# Designing an antibody against an FCP1 homology domain

The target is a bacterial FCP1 homology domain-containing protein: MIYLLDLNYTLVDKEKDAPRIRPMELQIELETYRQWLIDMLKGKYVILTTARMQKYEIFTLNRIYTKTNWLPNESFFSIFRHLPHIKKEWILKWRIFPKHGNNPEQFFAIESNPQTRAMYAKYGIKSAPAIDDFGNRISI

The starting antibody Fv, with each chain numbered sequentially, is: VH: QVQLVQSGGGLVKPGGSLRLSCAASGFTFDDPESSWIRQAPGKGLEWVSDIFDIEDDEEYADFVKGRLTISRDNVKNSMYLHMNSLRVEDTAVYYCARWDDDNVVWGQGTLVTVSA VL: EIVMTQSPGTLSLSPGETATLSCRASQMIDEVPVAWYQQRRGQAPRLLIYGNSHRETDTPDRFRGSGSGTDFILTISRLEPEDFAVYYCQYASSDTGTFGQGTKLEIK

Binding has not been measured, and every structure and outcome here comes from a computational prediction.

## The heavy-chain CDR2 loop and the light-chain contact surface

The first candidate combines heavy-chain Asp53Thr with light-chain Tyr50His, Ser94Leu and Asp95Asn. Predicted affinity falls, so the starting design remains the baseline, the best design so far. There, heavy-chain Asp53 forms a salt bridge with target Arg20, light-chain Tyr50 rests on target Phe80, His82 and Ile86, and light-chain Ser94 and Asp95 meet target Lys55. The candidate cannot be placed reliably, leaving its contacts unknown.

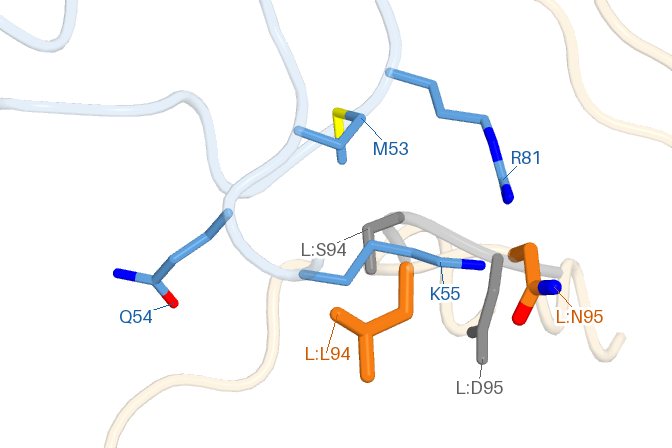
Light-chain Ser94Leu and Asp95Asn near target Met53, Gln54, Lys55 and Arg81, with old side chains gray, new ones orange and target residues blue. Throughout, dashed lines are the polar contacts of just the one model drawn; some don't hold up in repeat predictions, and the text doesn't count them.

With heavy-chain Glu55Arg and light-chain Tyr50Phe, Gly51Asp and Gly97Ser, predicted affinity drops below the baseline. Heavy-chain Glu55 pairs with target Lys88, although it also lies near the target's acidic Asp6 and Glu111. Arginine could ease that repulsion but would forfeit the salt bridge, and no dependable structure shows the balance.

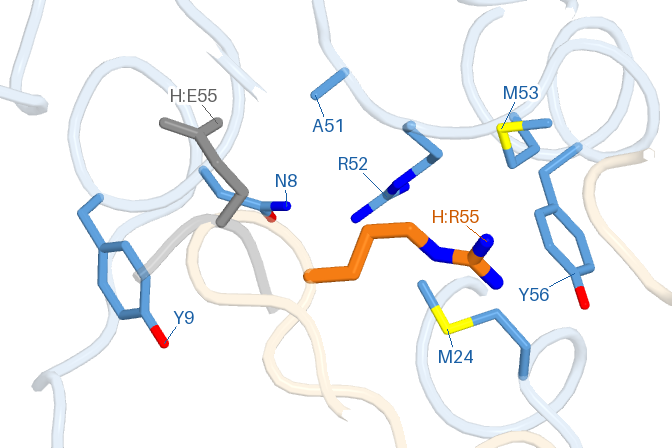
Heavy-chain Glu55Arg, overlaid on the baseline pose, near target Asn8, Ala51 and Arg52.

Heavy-chain Glu58Ser comes with light-chain Tyr50Arg and Asp95Asn, and predicted affinity falls. Heavy-chain Glu58 pairs with target Arg20 and Arg22 in the baseline. The new binding geometry is uncertain, but removing two acids and adding an arginine plausibly suits this basic surface poorly.

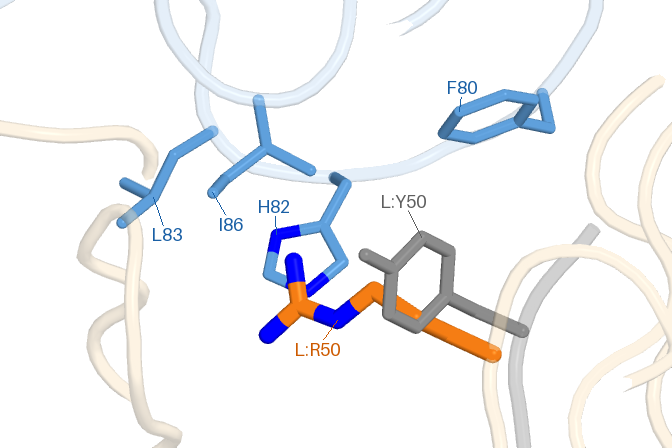
Light-chain Tyr50Arg, overlaid on the baseline pose, near target Phe80, His82 and Ile86.

Pairing heavy-chain Ile54Tyr with light-chain Ala92Asn raises predicted affinity, and both enter the baseline. The tyrosine lies against target Asn113, as the isoleucine does. The asparagine keeps alanine's contact with target Arg81 and adds a hydrogen bond to its backbone, which a methyl group cannot make. Either mutation could supply the gain.

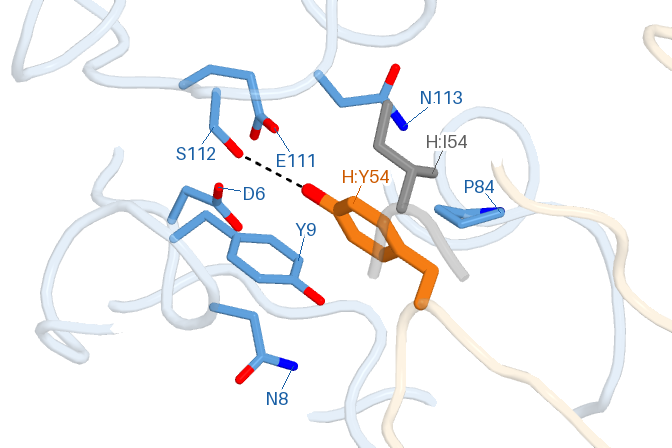
Heavy-chain Ile54Tyr near target Tyr9, Ser112 and Asn113.

## The heavy-chain CDR1 and CDR3 loops

Heavy-chain Asp31Glu and Asp101Asn leave predicted affinity about level, and neither is kept. The longer acid at position 31 loses the salt bridge to target Lys16, while the amide at 101 preserves a hydrogen bond to target Gln115 and settles against it. The effects may be small or may cancel.

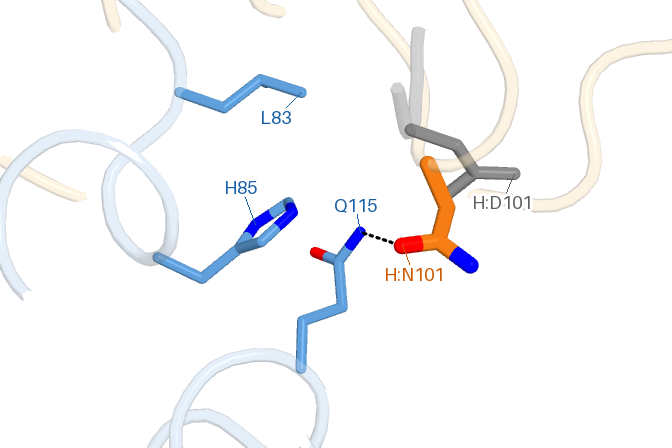
Heavy-chain Asp101Asn near target Leu83, His85 and Gln115.

## Around target Arg20, Arg81 and His82

The next candidate carries heavy-chain Phe52Glu and Trp99Leu with light-chain Ser93Gly. Predicted affinity falls. The glutamate gains a salt bridge to target Lys87, the leucine retains contact with target His82 and Leu83, and the glycine keeps a backbone hydrogen bond to target Arg81. Light-chain His54 leaves target Trp90, but the contacts offer no clear explanation.

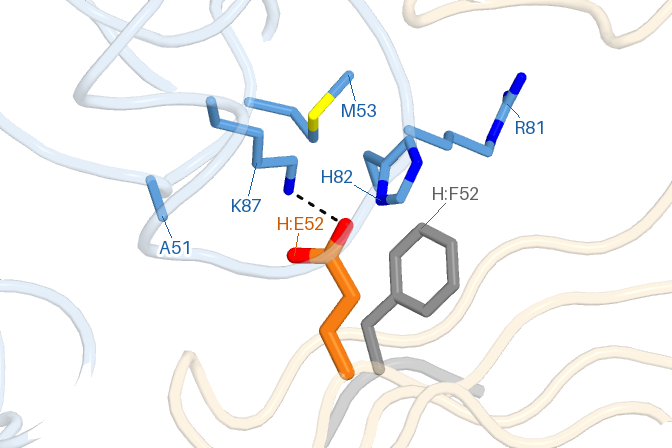
Heavy-chain Phe52Glu near target Arg81, His82 and Lys87.

Heavy-chain Asp53Asn with light-chain Asn92Gly and Ser94Glu lowers predicted affinity. These mutations remove the charge that pairs with target Arg20 and the side chain that bonds to target Arg81, and put a longer residue beside target Met53 and Lys55. Without a trustworthy model of the complex, the cause stays open.

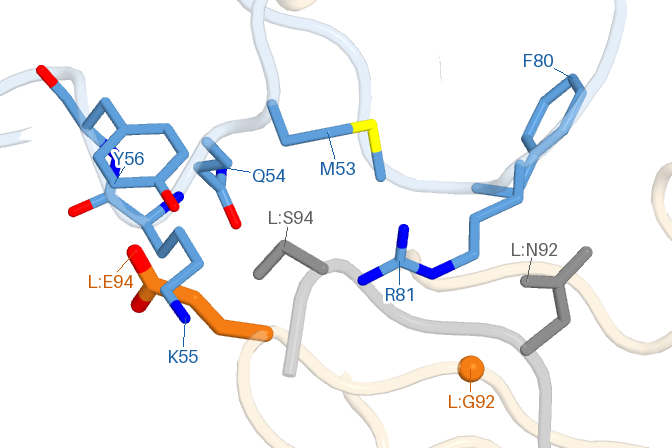
Light-chain Ser94Glu and Asn92Gly, overlaid on the baseline pose, near target Met53, Lys55 and Arg81.

When heavy-chain Asp53Tyr accompanies light-chain Tyr50Pro, predicted affinity declines. The new tyrosine touches target Arg20 without a salt bridge, and its backbone bonds to target Tyr9. The proline trades aromatic packing on target Phe80, His82 and Ile86 for a backbone hydrogen bond to His82. Salt bridges to target Lys16 and Arg95 also disappear, so the losses may outweigh the new bonds.

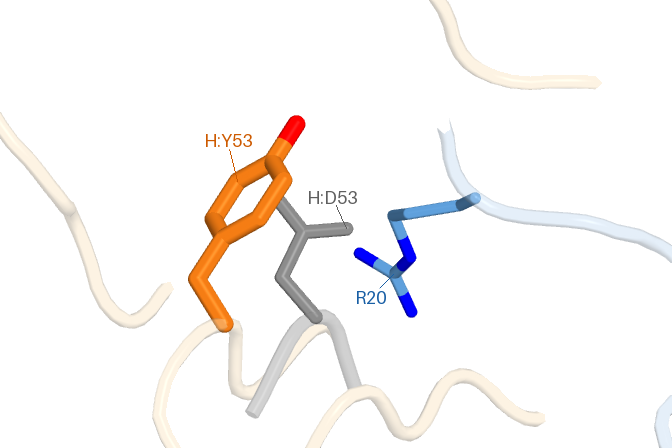
Heavy-chain Asp53Tyr beside target Arg20.

Light-chain Asn92Gly and Gly97Ser together reduce predicted affinity, and the baseline stands. Gly92 bonds to target Arg81 backbone to backbone, but lacks asparagine's side-chain bond and packing. Position 97 has no lasting target contact either way, making the lost asparagine the likelier cause.

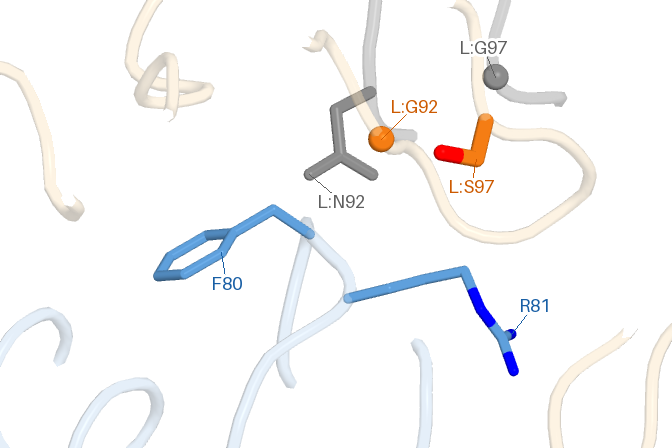
Light-chain Asn92Gly and Gly97Ser with target Phe80 and Arg81.

## Around target Met53 and Asn113

Heavy-chain Phe52Glu and Trp99Leu return, now with heavy-chain Asp57Glu. Predicted affinity rises, and all three join the baseline. Position 57 exchanges a salt bridge with target Arg81 for packing on target Arg52 and Met53 and a hydrogen bond to the Met53 backbone. Heavy-chain Glu52 meets target Pro84, while Leu99 stays on target His82 and Leu83. The longer reach at 57 may explain why this version fares better, though it also omits light-chain Ser93Gly.

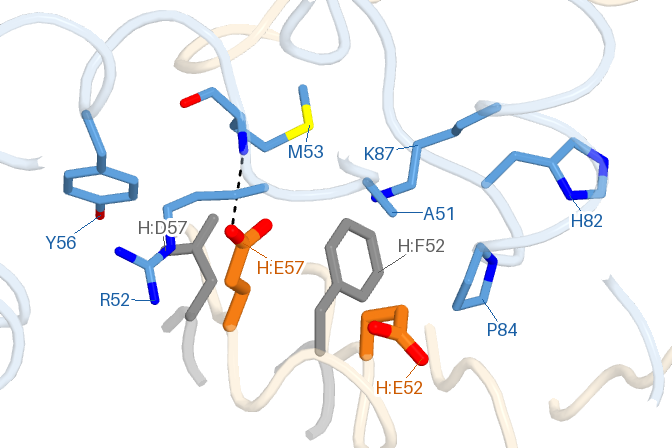
Heavy-chain Asp57Glu and Phe52Glu near target Arg52, Met53 and Pro84.

With heavy-chain Tyr54Phe and light-chain Glu31Gly, predicted affinity falls. Phenylalanine preserves the ring's packing but, lacking the hydroxyl, loses hydrogen bonds to target Ser112 and Asn113. Glycine gives up a salt bridge to target Arg95. Either polar loss could matter.

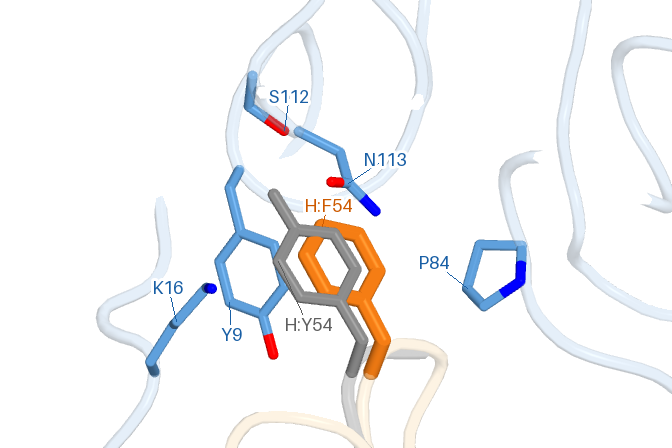
Heavy-chain Tyr54Phe near target Tyr9, Ser112 and Asn113.

Heavy-chain Glu33Leu is combined with light-chain Ser93Gly, Ser94Asp and Thr96Gly. Predicted affinity rises sharply, making this the baseline. Where serine simply touches target Met53 and Lys55, light-chain Asp94 hydrogen-bonds to the backbone of target Gln54 and Lys55. Both glycine positions lose backbone bonds to target Arg81, while light-chain Asn92 gains one. The leucine keeps contact with target His82. Flexible glycines may let the loop reseat, but no mutation is tested alone.

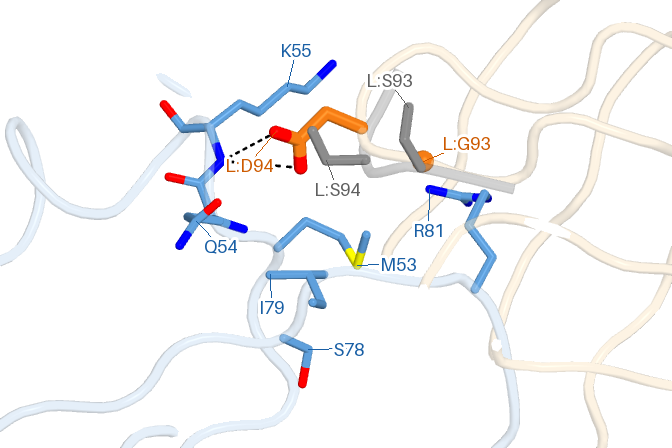
Light-chain Ser94Asp and Ser93Gly near target Gln54, Lys55 and Arg81.

For heavy-chain Tyr54Leu with light-chain Tyr50Gly, predicted affinity falls steeply. Leucine still touches target Tyr9 and Asn113, but loses the contact with target Lys16 and the hydroxyl's hydrogen bonds. Glycine only grazes target His82, abandoning Phe80 and Ile86. Removing both rings probably leaves two patches poorly filled.

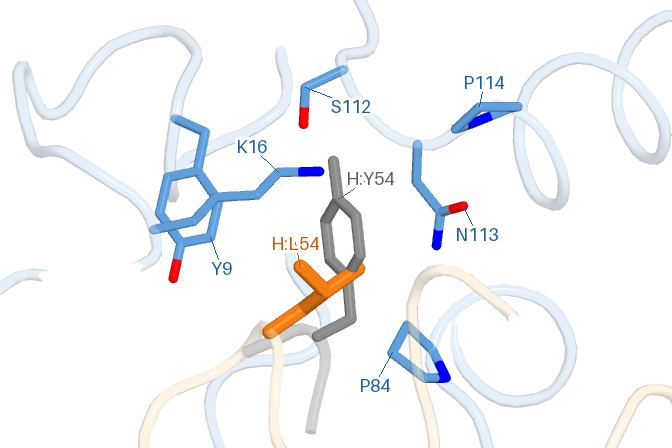
Heavy-chain Tyr54Leu near target Tyr9, Lys16 and Asn113.

## The ends of the CDR3 loops

Heavy-chain Val104Gln and light-chain Gly97Ser lift predicted affinity, and both are carried forward. Neither position holds a stable target contact before or after. Light-chain Asp94 gains packing on target Gln54, so an indirect effect on loop shape is possible, but the contacts do not establish a cause.

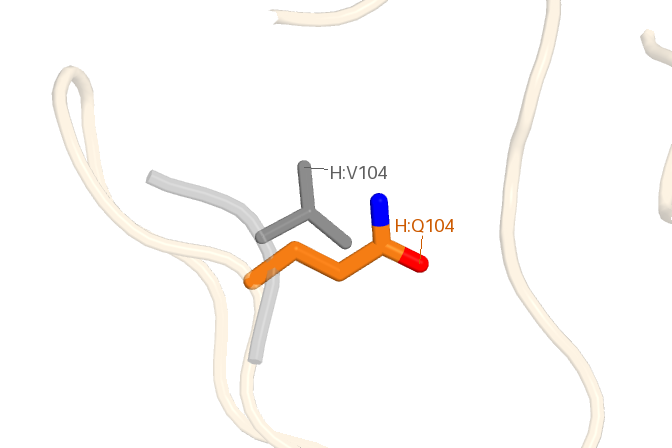
Heavy-chain Val104Gln, with no target residue near enough to draw.

## The heavy-chain CDR2 loop and its neighbors

Heavy-chain Asp50Ser and Glu57Arg send predicted affinity far below the baseline. Serine loses the salt bridge to target Arg81. Arginine still touches target Met53, but loses the bond to its backbone and brings positive charge near target Lys87. Nearby heavy-chain acids form new salt bridges to Arg81 and Lys87, apparently without making up the cost.

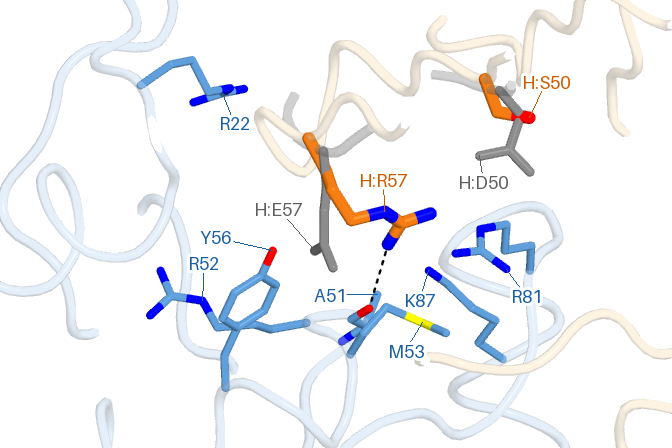
Heavy-chain Glu57Arg and Asp50Ser near target Met53, Arg81 and Lys87.

After heavy-chain Asp30Thr and Tyr54Trp, predicted affinity is essentially unchanged, and the baseline stays. Position 30 only brushes target Gln115 in either form. Tryptophan loses the hydroxyl's hydrogen bonds but spreads onto target Pro84, Ser112 and Pro114, suggesting that broader packing can compensate.

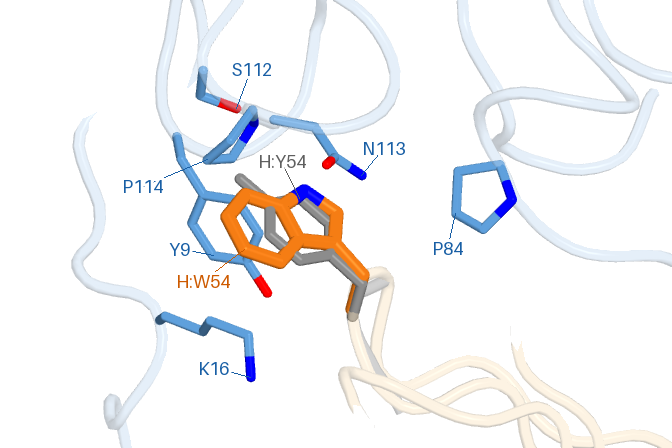
Heavy-chain Tyr54Trp near target Tyr9, Pro84, Ser112 and Pro114.

## The interface as a whole

The best design is the candidate that adds heavy-chain Val104Gln and light-chain Gly97Ser. It inherits heavy-chain Glu33Leu, Phe52Glu, Ile54Tyr, Asp57Glu and Trp99Leu, along with light-chain Ala92Asn, Ser93Gly, Ser94Asp and Thr96Gly. Its predicted affinity is far above the starting design's, and its interface is modelled with confidence.

Its sequence is: VH: QVQLVQSGGGLVKPGGSLRLSCAASGFTFDDPLSSWIRQAPGKGLEWVSDIEDYEDEEEYADFVKGRLTISRDNVKNSMYLHMNSLRVEDTAVYYCARLDDDNQVWGQGTLVTVSA VL: EIVMTQSPGTLSLSPGETATLSCRASQMIDEVPVAWYQQRRGQAPRLLIYGNSHRETDTPDRFRGSGSGTDFILTISRLEPEDFAVYYCQYNGDDGSTFGQGTKLEIK

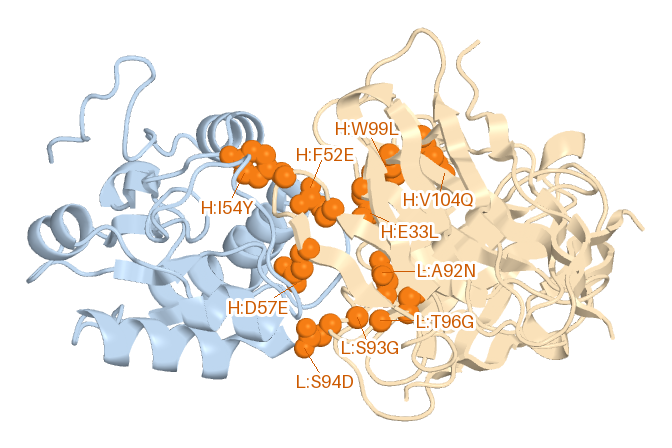
The final complex, with the target pale blue, the binder pale orange and side chains that differ from the start as orange spheres.

The predictions favor acids facing the target's basic residues: heavy-chain Asp31 at Lys16, Asp50 at Arg81, Asp56 and Glu58 at Arg20 and Arg22, and Glu59 at Lys55. They also favor polar side chains that reach the target's backbone: heavy-chain Glu57 at Met53, light-chain Asn92 at Arg81, and light-chain Asp94, with glycines nearby, at Gln54 and Lys55.

Two sites appear to prefer aromatic residues. Heavy-chain position 54 suits tyrosine or tryptophan against target Tyr9 and Asn113. Light-chain position 50 suits tyrosine against target His82 and Ile86, and every candidate replacing it has lower predicted affinity.

Because the mutations come in groups, these preferences remain inferences. With that limit, the predictions argue against shrinking either tyrosine, stripping the side chain from light-chain Asn92, and neutralizing or reversing the acids of the heavy-chain CDR2 loop.